Side chain choices in a minibinder for Spiroplasma RsmD

The target is the 16S rRNA (guanine(966)-N(2))-methyltransferase RsmD from Spiroplasma.

Target sequence: MNIIGGTLKGKKLITLEGKDTRPTLTRIKENIFNILQNYSQFTDLIVVDVFAGSGSLALESLSRQAKFAYLNDSNLEACKIIKRNIANCRFDKITLVSNVDYQTFFKTFKTKLDLLFIDPPFADITCQQWILDYCQKHNLLNPKALIVLETNVYLKDLSLNSDFTILSEKKYGKIYITIIQYQKQ

Starting binder sequence: MSDEEADDERADAALRAIVEAYLNGEITVEQMLAFLAARGVNLIMTGDDPETQRSRMQNYYDLVLR

Predicted complex (target, then binder):
Amino acid sequence: MNIIGGTLKGKKLITLEGKDTRPTLTRIKENIFNILQNYSQFTDLIVVDVFAGSGSLALESLSRQAKFAYLNDSNLEACKIIKRNIANCRFDKITLVSNVDYQTFFKTFKTKLDLLFIDPPFADITCQQWILDYCQKHNLLNPKALIVLETNVYLKDLSLNSDFTILSEKKYGKIYITIIQYQKQ
Amino acid sequence: MSDEEADDERADAALRAIVEAYLNGEITVEQMLAFLAARGVNLIMTGDDPETQRSRMQNYYDLVLR
Repeated sequence: MNIIGGTLKGKKLITLEGKDTRPTLTRIKENIFNILQNYSQFTDLIVVDVFAGSGSLALESLSRQAKFAYLNDSNLEACKIIKRNIANCRFDKITLVSNVDYQTFFKTFKTKLDLLFIDPPFADITCQQWILDYCQKHNLLNPKALIVLETNVYLKDLSLNSDFTILSEKKYGKIYITIIQYQKQ
Repeated sequence: MSDEEADDERADAALRAIVEAYLNGEITVEQMLAFLAARGVNLIMTGDDPETQRSRMQNYYDLVLR
């Protein structure tokens, strides 16, 4: 998986082994960022990737000049990969890496974010719903914050109130990628 | 200010105080990490040299905590 754009375009990222850094995953990342750039300049954004994996999405945002990124993963092996990718990108000074579960992450996150990636390794939408509800209730979202959600093939109803607008929902094989924007009414 | 907003500010102030103590040389990086972990903030230290570690925590403080 490579950085696609920004100051580190073409930089190769280390991925969790096992398997598939499929061309499909690269295409999905490319499409996500093509959509995001229509709604935001990345400069000055606070980015959160709560299931960061290799850090690909957060590091892409930093390459596009986001201000700071939180990268979290509950899998320690993923955090070791994230650490290596940060060092290779020289983003050590503008990143913070944590190794906690997602609920603990948000309960201890006491500021506001501009760009949130929610790409859990499991197919249960209750995680995405909990995160959206918690962030809204505790004022963790800046105005016009963008949220990128990965869900399974058969999307269960995600309950969004009028403060959220769906900007895009696209299917890639068995995966749905939904991009929403927060704007407090 | 609501009770919830006051609680959030108090928690933010505690995190700021811990990082400030580290940046001011009052506690070590190991002590800072332990205090943050006690509050559920389990950081993976990136950048092995003390200057990079300090610069990251300064940036975290300036950009996110304050």

All structures and effects described here come from computer prediction rather than measurement.

Problem: What does D8L, replacing aspartate with leucine in the binder's first helix, do to the starting design?

Solution: Predicted binding is weaker, so the starting design remains the current lead. Asp8 only grazes the target's Lys110 and His138, and the leucine variant cannot be placed reliably. A negative charge may suit this lysine-bearing surface better than a hydrocarbon does.

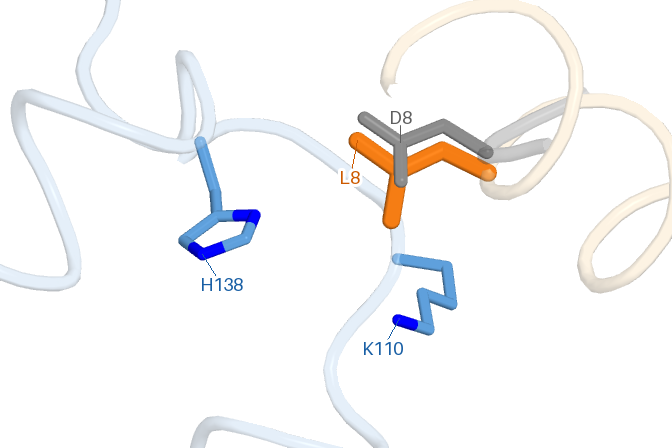
D8L overlaid on the earlier pose, with the old side chain gray, the new one orange, and target Lys110 and His138 blue. The close-ups each come from a single predicted structure, whose polar contacts are dashed; the text goes by what most predictions agree on, which may be fewer bonds.

Problem: How does the binder fare with A11L in its first helix and L63R in its third?

Solution: The modelled interface improves greatly, and both substitutions are carried forward. Ala11 had no consistent partner, whereas Leu11 just reaches target Thr108. Leu63 rested against target Lys67 and Phe68, while Arg63 only brushes Lys110 and Thr111. Elsewhere, binder Val64 gains a backbone hydrogen bond with target Lys110, although binder Leu43 and Asn59 lose their respective contacts with Leu96 and Lys93. The benefit may come from this resettling, and neither substitution can be credited alone.

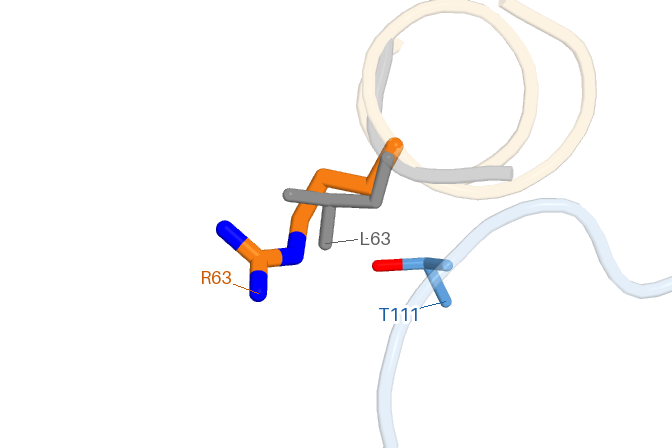
L63R beside target Thr111, with the old binder overlaid on the new pose.

Problem: What happens when Y60R and V64S put two polar side chains into the third helix?

Solution: Predicted binding is much weaker, and the pair is dropped. In the current lead, Tyr60 lies against target Leu96, and Val64 nestles against target Tyr70 and Phe109. The variant has no dependable placement. Lost hydrophobic packing is a plausible cause, though the two effects cannot be separated.

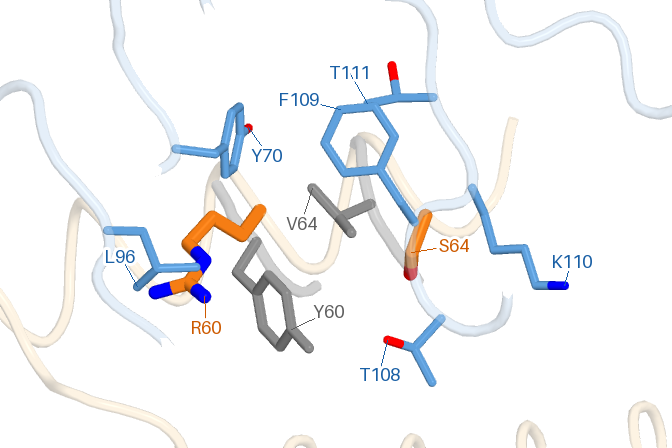
Y60R and V64S on the earlier pose, among target Tyr70, Leu96, Phe109 and Lys110.

Problem: Does R63Q, which removes a positive charge from the third helix, make a difference?

Solution: Predicted binding is about the same, so Arg63 stays. Its light contacts with target Lys110 and Thr111 give way to a hydrogen bond from the Gln63 backbone to Thr111. An extra hydrogen bond does not necessarily make a better interface.

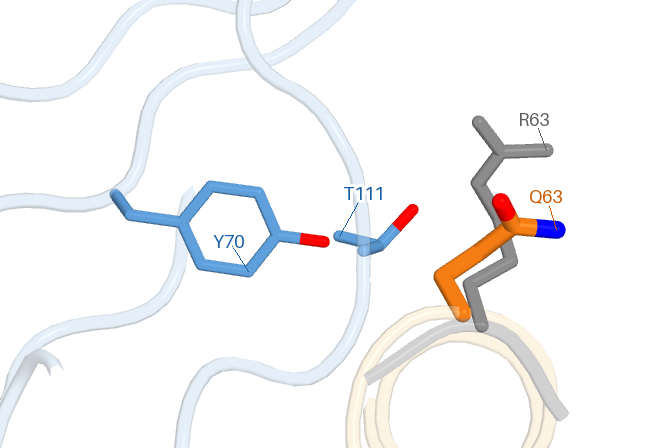
R63Q near target Tyr70 and Thr111.

Problem: What follows from G47S, which adds a small side chain to the loop before the third helix?

Solution: Predicted binding is much stronger, and this variant becomes the current lead. The Gly47 backbone formed a hydrogen bond to target Asp92, which Ser47 merely skims. The gains lie elsewhere: binder Arg56 moves its hydrogen bond from the backbone of target Asp92 to that of Lys93 and settles against that lysine, while binder Asn59 meets target Phe68. Serine is less flexible than glycine and may favor a loop shape that seats the helix better.

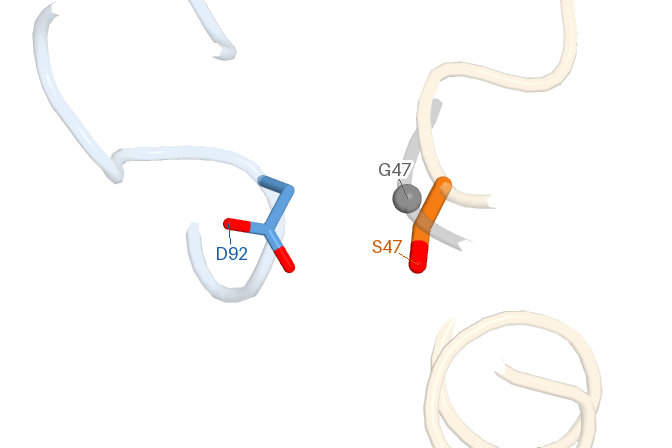
G47S next to target Asp92.

Problem: How does the first helix respond to D12Y, an aromatic ring in place of an acid?

Solution: The modelled interface deteriorates sharply, and the substitution is set aside. Asp12 formed a salt bridge with target Lys110. Tyr12 instead leans on target Thr108 and Lys110 and hydrogen bonds to the Lys107 backbone. Binder Glu9 takes over the salt bridge, but binder Arg16 brings a like charge near Lys110, and the loop's Leu43 and Ile44 lose their respective contacts with target Ser98 and Lys83. The bulky ring may gain its local contacts at the expense of the wider fit.

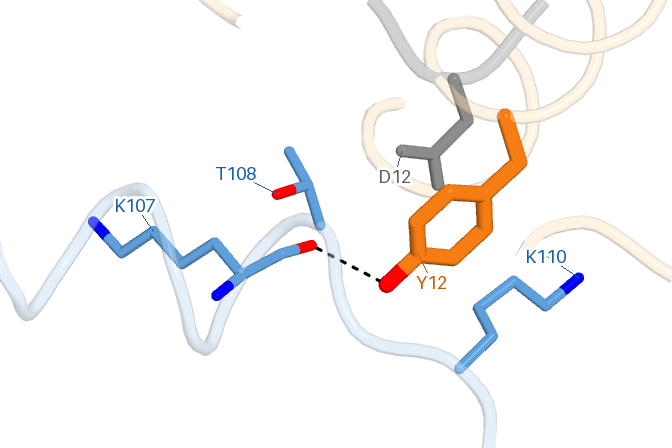
D12Y with target Lys107, Thr108 and Lys110.

Problem: What comes of two hydrophobic exchanges, L43M in the loop and V64L in the third helix?

Solution: Together they make predicted binding far weaker, and neither is kept. Leu43 sits against target Ser98, while Val64 fits against target Tyr70 and Phe109 and shares a backbone hydrogen bond with Lys110. The variant's position is uncertain. Since both new residues are still hydrophobic, shape probably matters at one or both sites.

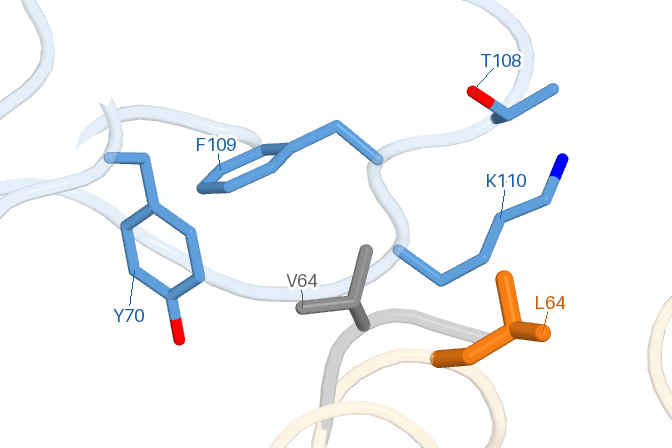
V64L on the earlier pose, with target Tyr70, Thr108, Phe109 and Lys110.

Problem: What is the effect of T46W, which puts tryptophan in the binder's loop?

Solution: Predicted binding is much weaker, so Thr46 is retained. Threonine tucks in among target Lys83, Ile86 and Val97, and no trustworthy arrangement emerges with tryptophan. Its double ring is probably too large for that space.

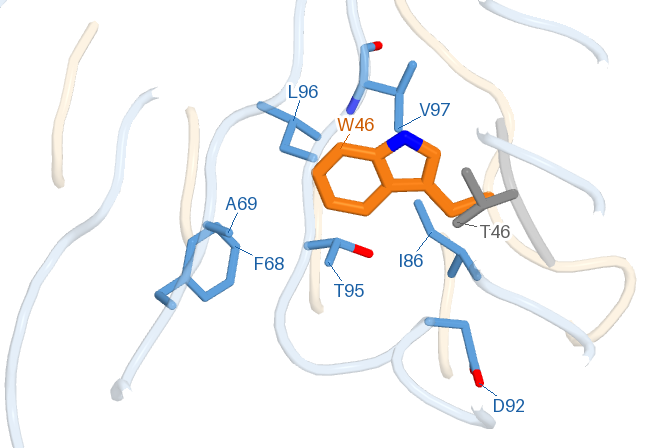
T46W on the earlier pose, near target Phe68, Ile86, Asp92 and Val97.

Problem: How do two tyrosines fare, L15Y in the first helix and L65Y near the binder's C-terminus?

Solution: The modelled interface deteriorates badly, and both leucines stay. Leu15 presses on target Thr108, while Leu65 only brushes Thr108 and Lys110. The variant cannot be positioned with confidence. Crowding near Thr108 is possible, but either tyrosine could be responsible.

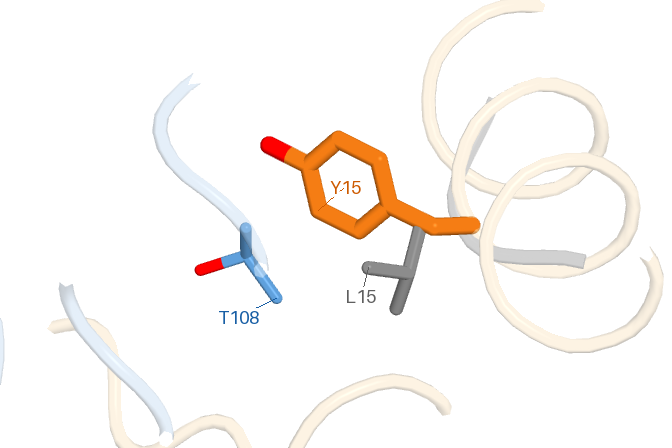
L15Y on the earlier pose, beside target Thr108.

Problem: What if I44Y in the loop is combined with N59K in the third helix?

Solution: This pair leaves predicted binding far weaker and is discarded. Ile44 contacts target Cys79, Lys83, Val97 and Asn99, and its backbone hydrogen bonds to that of Val97. Asn59 rests on target Phe68. Without a reliable model of the new contacts, the cause is open: tyrosine might overfill the isoleucine's site, or lysine might be repelled by the target's own lysines.

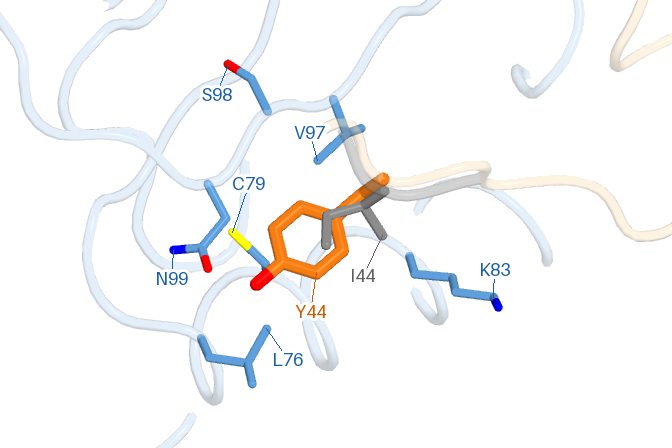
I44Y on the earlier pose, among target Cys79, Lys83, Val97 and Asn99.

Problem: With Ser47 now in the binder, what does R63Q do?

Solution: The modelled interface is essentially unchanged, and the current lead stands. Arginine and glutamine both make only glancing contact with target Tyr70, Lys110 and Thr111, which suggests that neither contributes much.

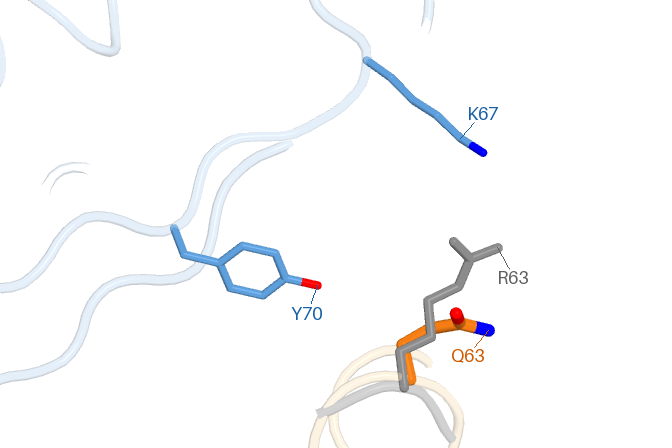
R63Q near target Lys67 and Tyr70.

Problem: What does L11N, a polar residue of similar size, do in the first helix?

Solution: Predicted binding becomes much weaker, so Leu11 remains. Leucine makes only faint contact with target Thr108, and the asparagine variant has no well-defined placement. That contact does not explain so large an effect. Asparagine's poor fit to helical structure may contribute.

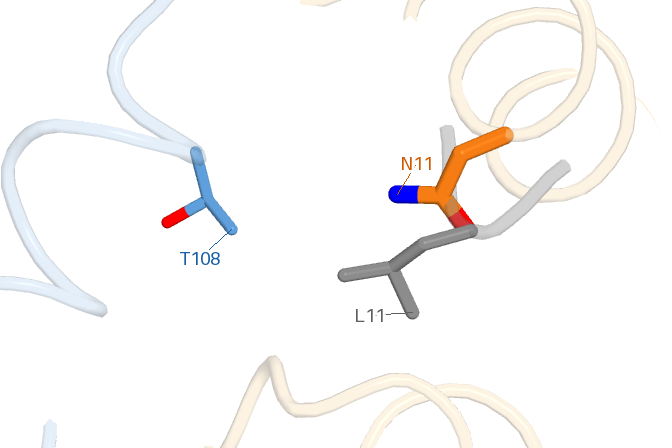
L11N beside target Thr108.

Problem: How does D12V, a small branched hydrocarbon in place of an acid, fare in the same helix?

Solution: Predicted binding is stronger, and Val12 joins the current lead. It gives up aspartate's salt bridge with target Lys110 and sits against Thr108. Binder Leu11 now also packs against Thr108, binder Asp8 meets target Lys107, and binder Glu5 forms a salt bridge with target Lys137. Tyrosine at position 12 gave up the same salt bridge with the opposite outcome, so valine's compactness may be what lets the helix settle.

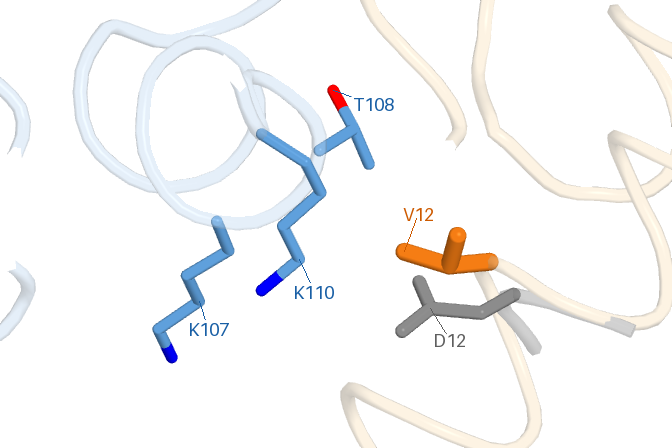
D12V with target Lys107, Thr108 and Lys110.

Problem: What is the effect of R63Q in a binder that carries Val12?

Solution: Predicted binding holds about level, and Arg63 is kept. Here arginine lies near the like charge of target Lys67, whereas glutamine lightly touches target Tyr70, Lys110 and Thr111. Removing the apparent repulsion brings no clear benefit, perhaps because these flexible side chains can avoid each other.

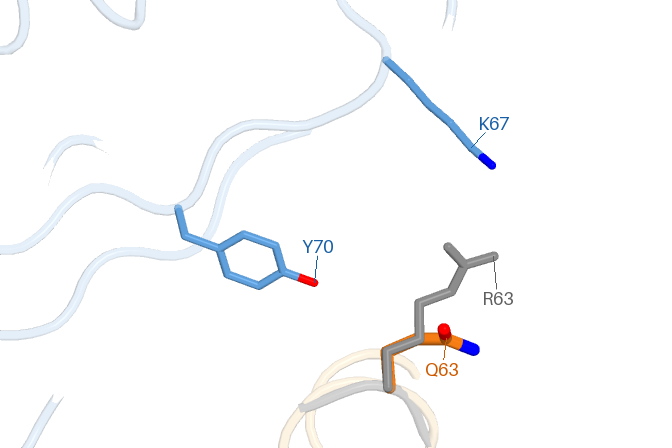
R63Q alongside target Lys67 and Tyr70.

Problem: What happens when S47H places an imidazole ring in the loop?

Solution: The modelled interface deteriorates greatly, so Ser47 stays. Serine's slight contact with target Asp92 disappears, histidine finds no lasting partner, and binder Arg56 loses its packing against target Phe68. As with the move from glycine to serine, position 47 seems to act indirectly, through the seating of the third helix.

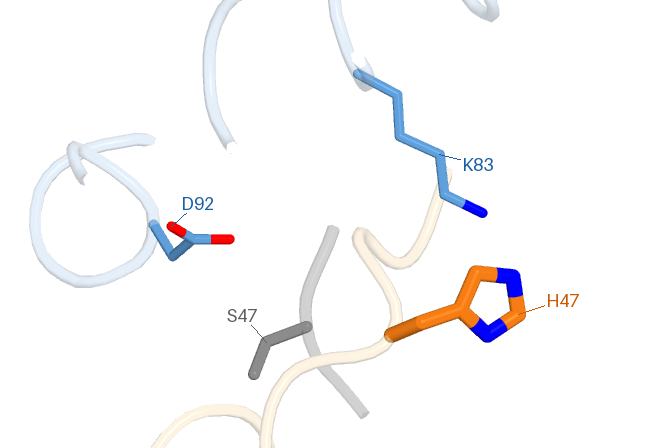
S47H near target Lys83 and Asp92.

Problem: How does R56L, exchanging a charged side chain for a hydrophobic one, affect the third helix's fit?

Solution: There is little change in predicted binding, and the current lead keeps Arg56. Leucine preserves the packing against target Phe68 and Lys93 but loses the hydrogen bond to the Lys93 backbone. Binder Thr46 also loses contact with target Lys83. Packing appears to matter more than charge at position 56.

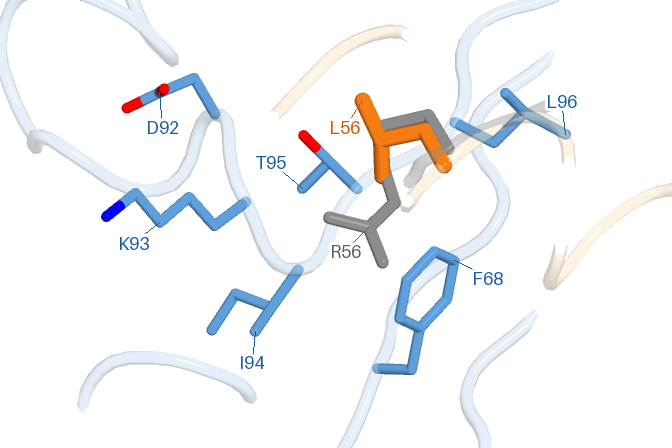
R56L among target Phe68, Asp92, Lys93 and Leu96.

The best design overall carries A11L, D12V, G47S and L63R, and its predicted binding is much stronger than that of the starting design.

Final binder sequence: MSDEEADDERLVAALRAIVEAYLNGEITVEQMLAFLAARGVNLIMTSDDPETQRSRMQNYYDRVLR

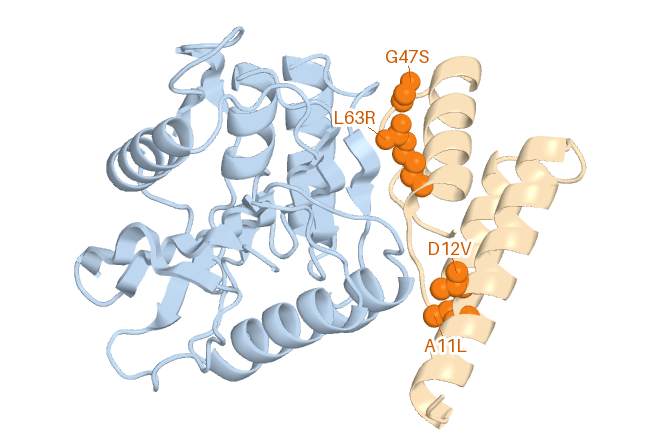
The whole final complex, with the target pale blue, the binder pale orange and the side chains that differ from the start as orange spheres.

The predictions favor a binder that engages three parts of this target. In the first helix, aliphatic Leu11, Val12 and Leu15 gather around target Thr108, while acidic Glu4 and Glu5 pair with target Lys107 and Lys137. Asparagine at position 11, tyrosine at 12 and leucine at 8 are each disfavored.

In the binder's loop, Asn42 and Ile44 form backbone hydrogen bonds with target Asn99 and Val97, and the branched side chains of Ile44 and Thr46 fit against target Lys83 and Val97. The models prefer threonine to tryptophan at position 46, and serine to either glycine or histidine at 47.

In the third helix, binder Tyr60 covers target Leu96, and Val64 meets target Tyr70 and Phe109. Position 56 accepts arginine or leucine, and position 63 accepts arginine or glutamine. The paired substitutions at 60 and 64, 43 and 64, 15 and 65, and 44 and 59 all greatly weaken predicted binding, although the individual effects are unresolved. Overall, the predictions favor keeping the close hydrophobic fits and avoiding new bulky rings where compact side chains already sit.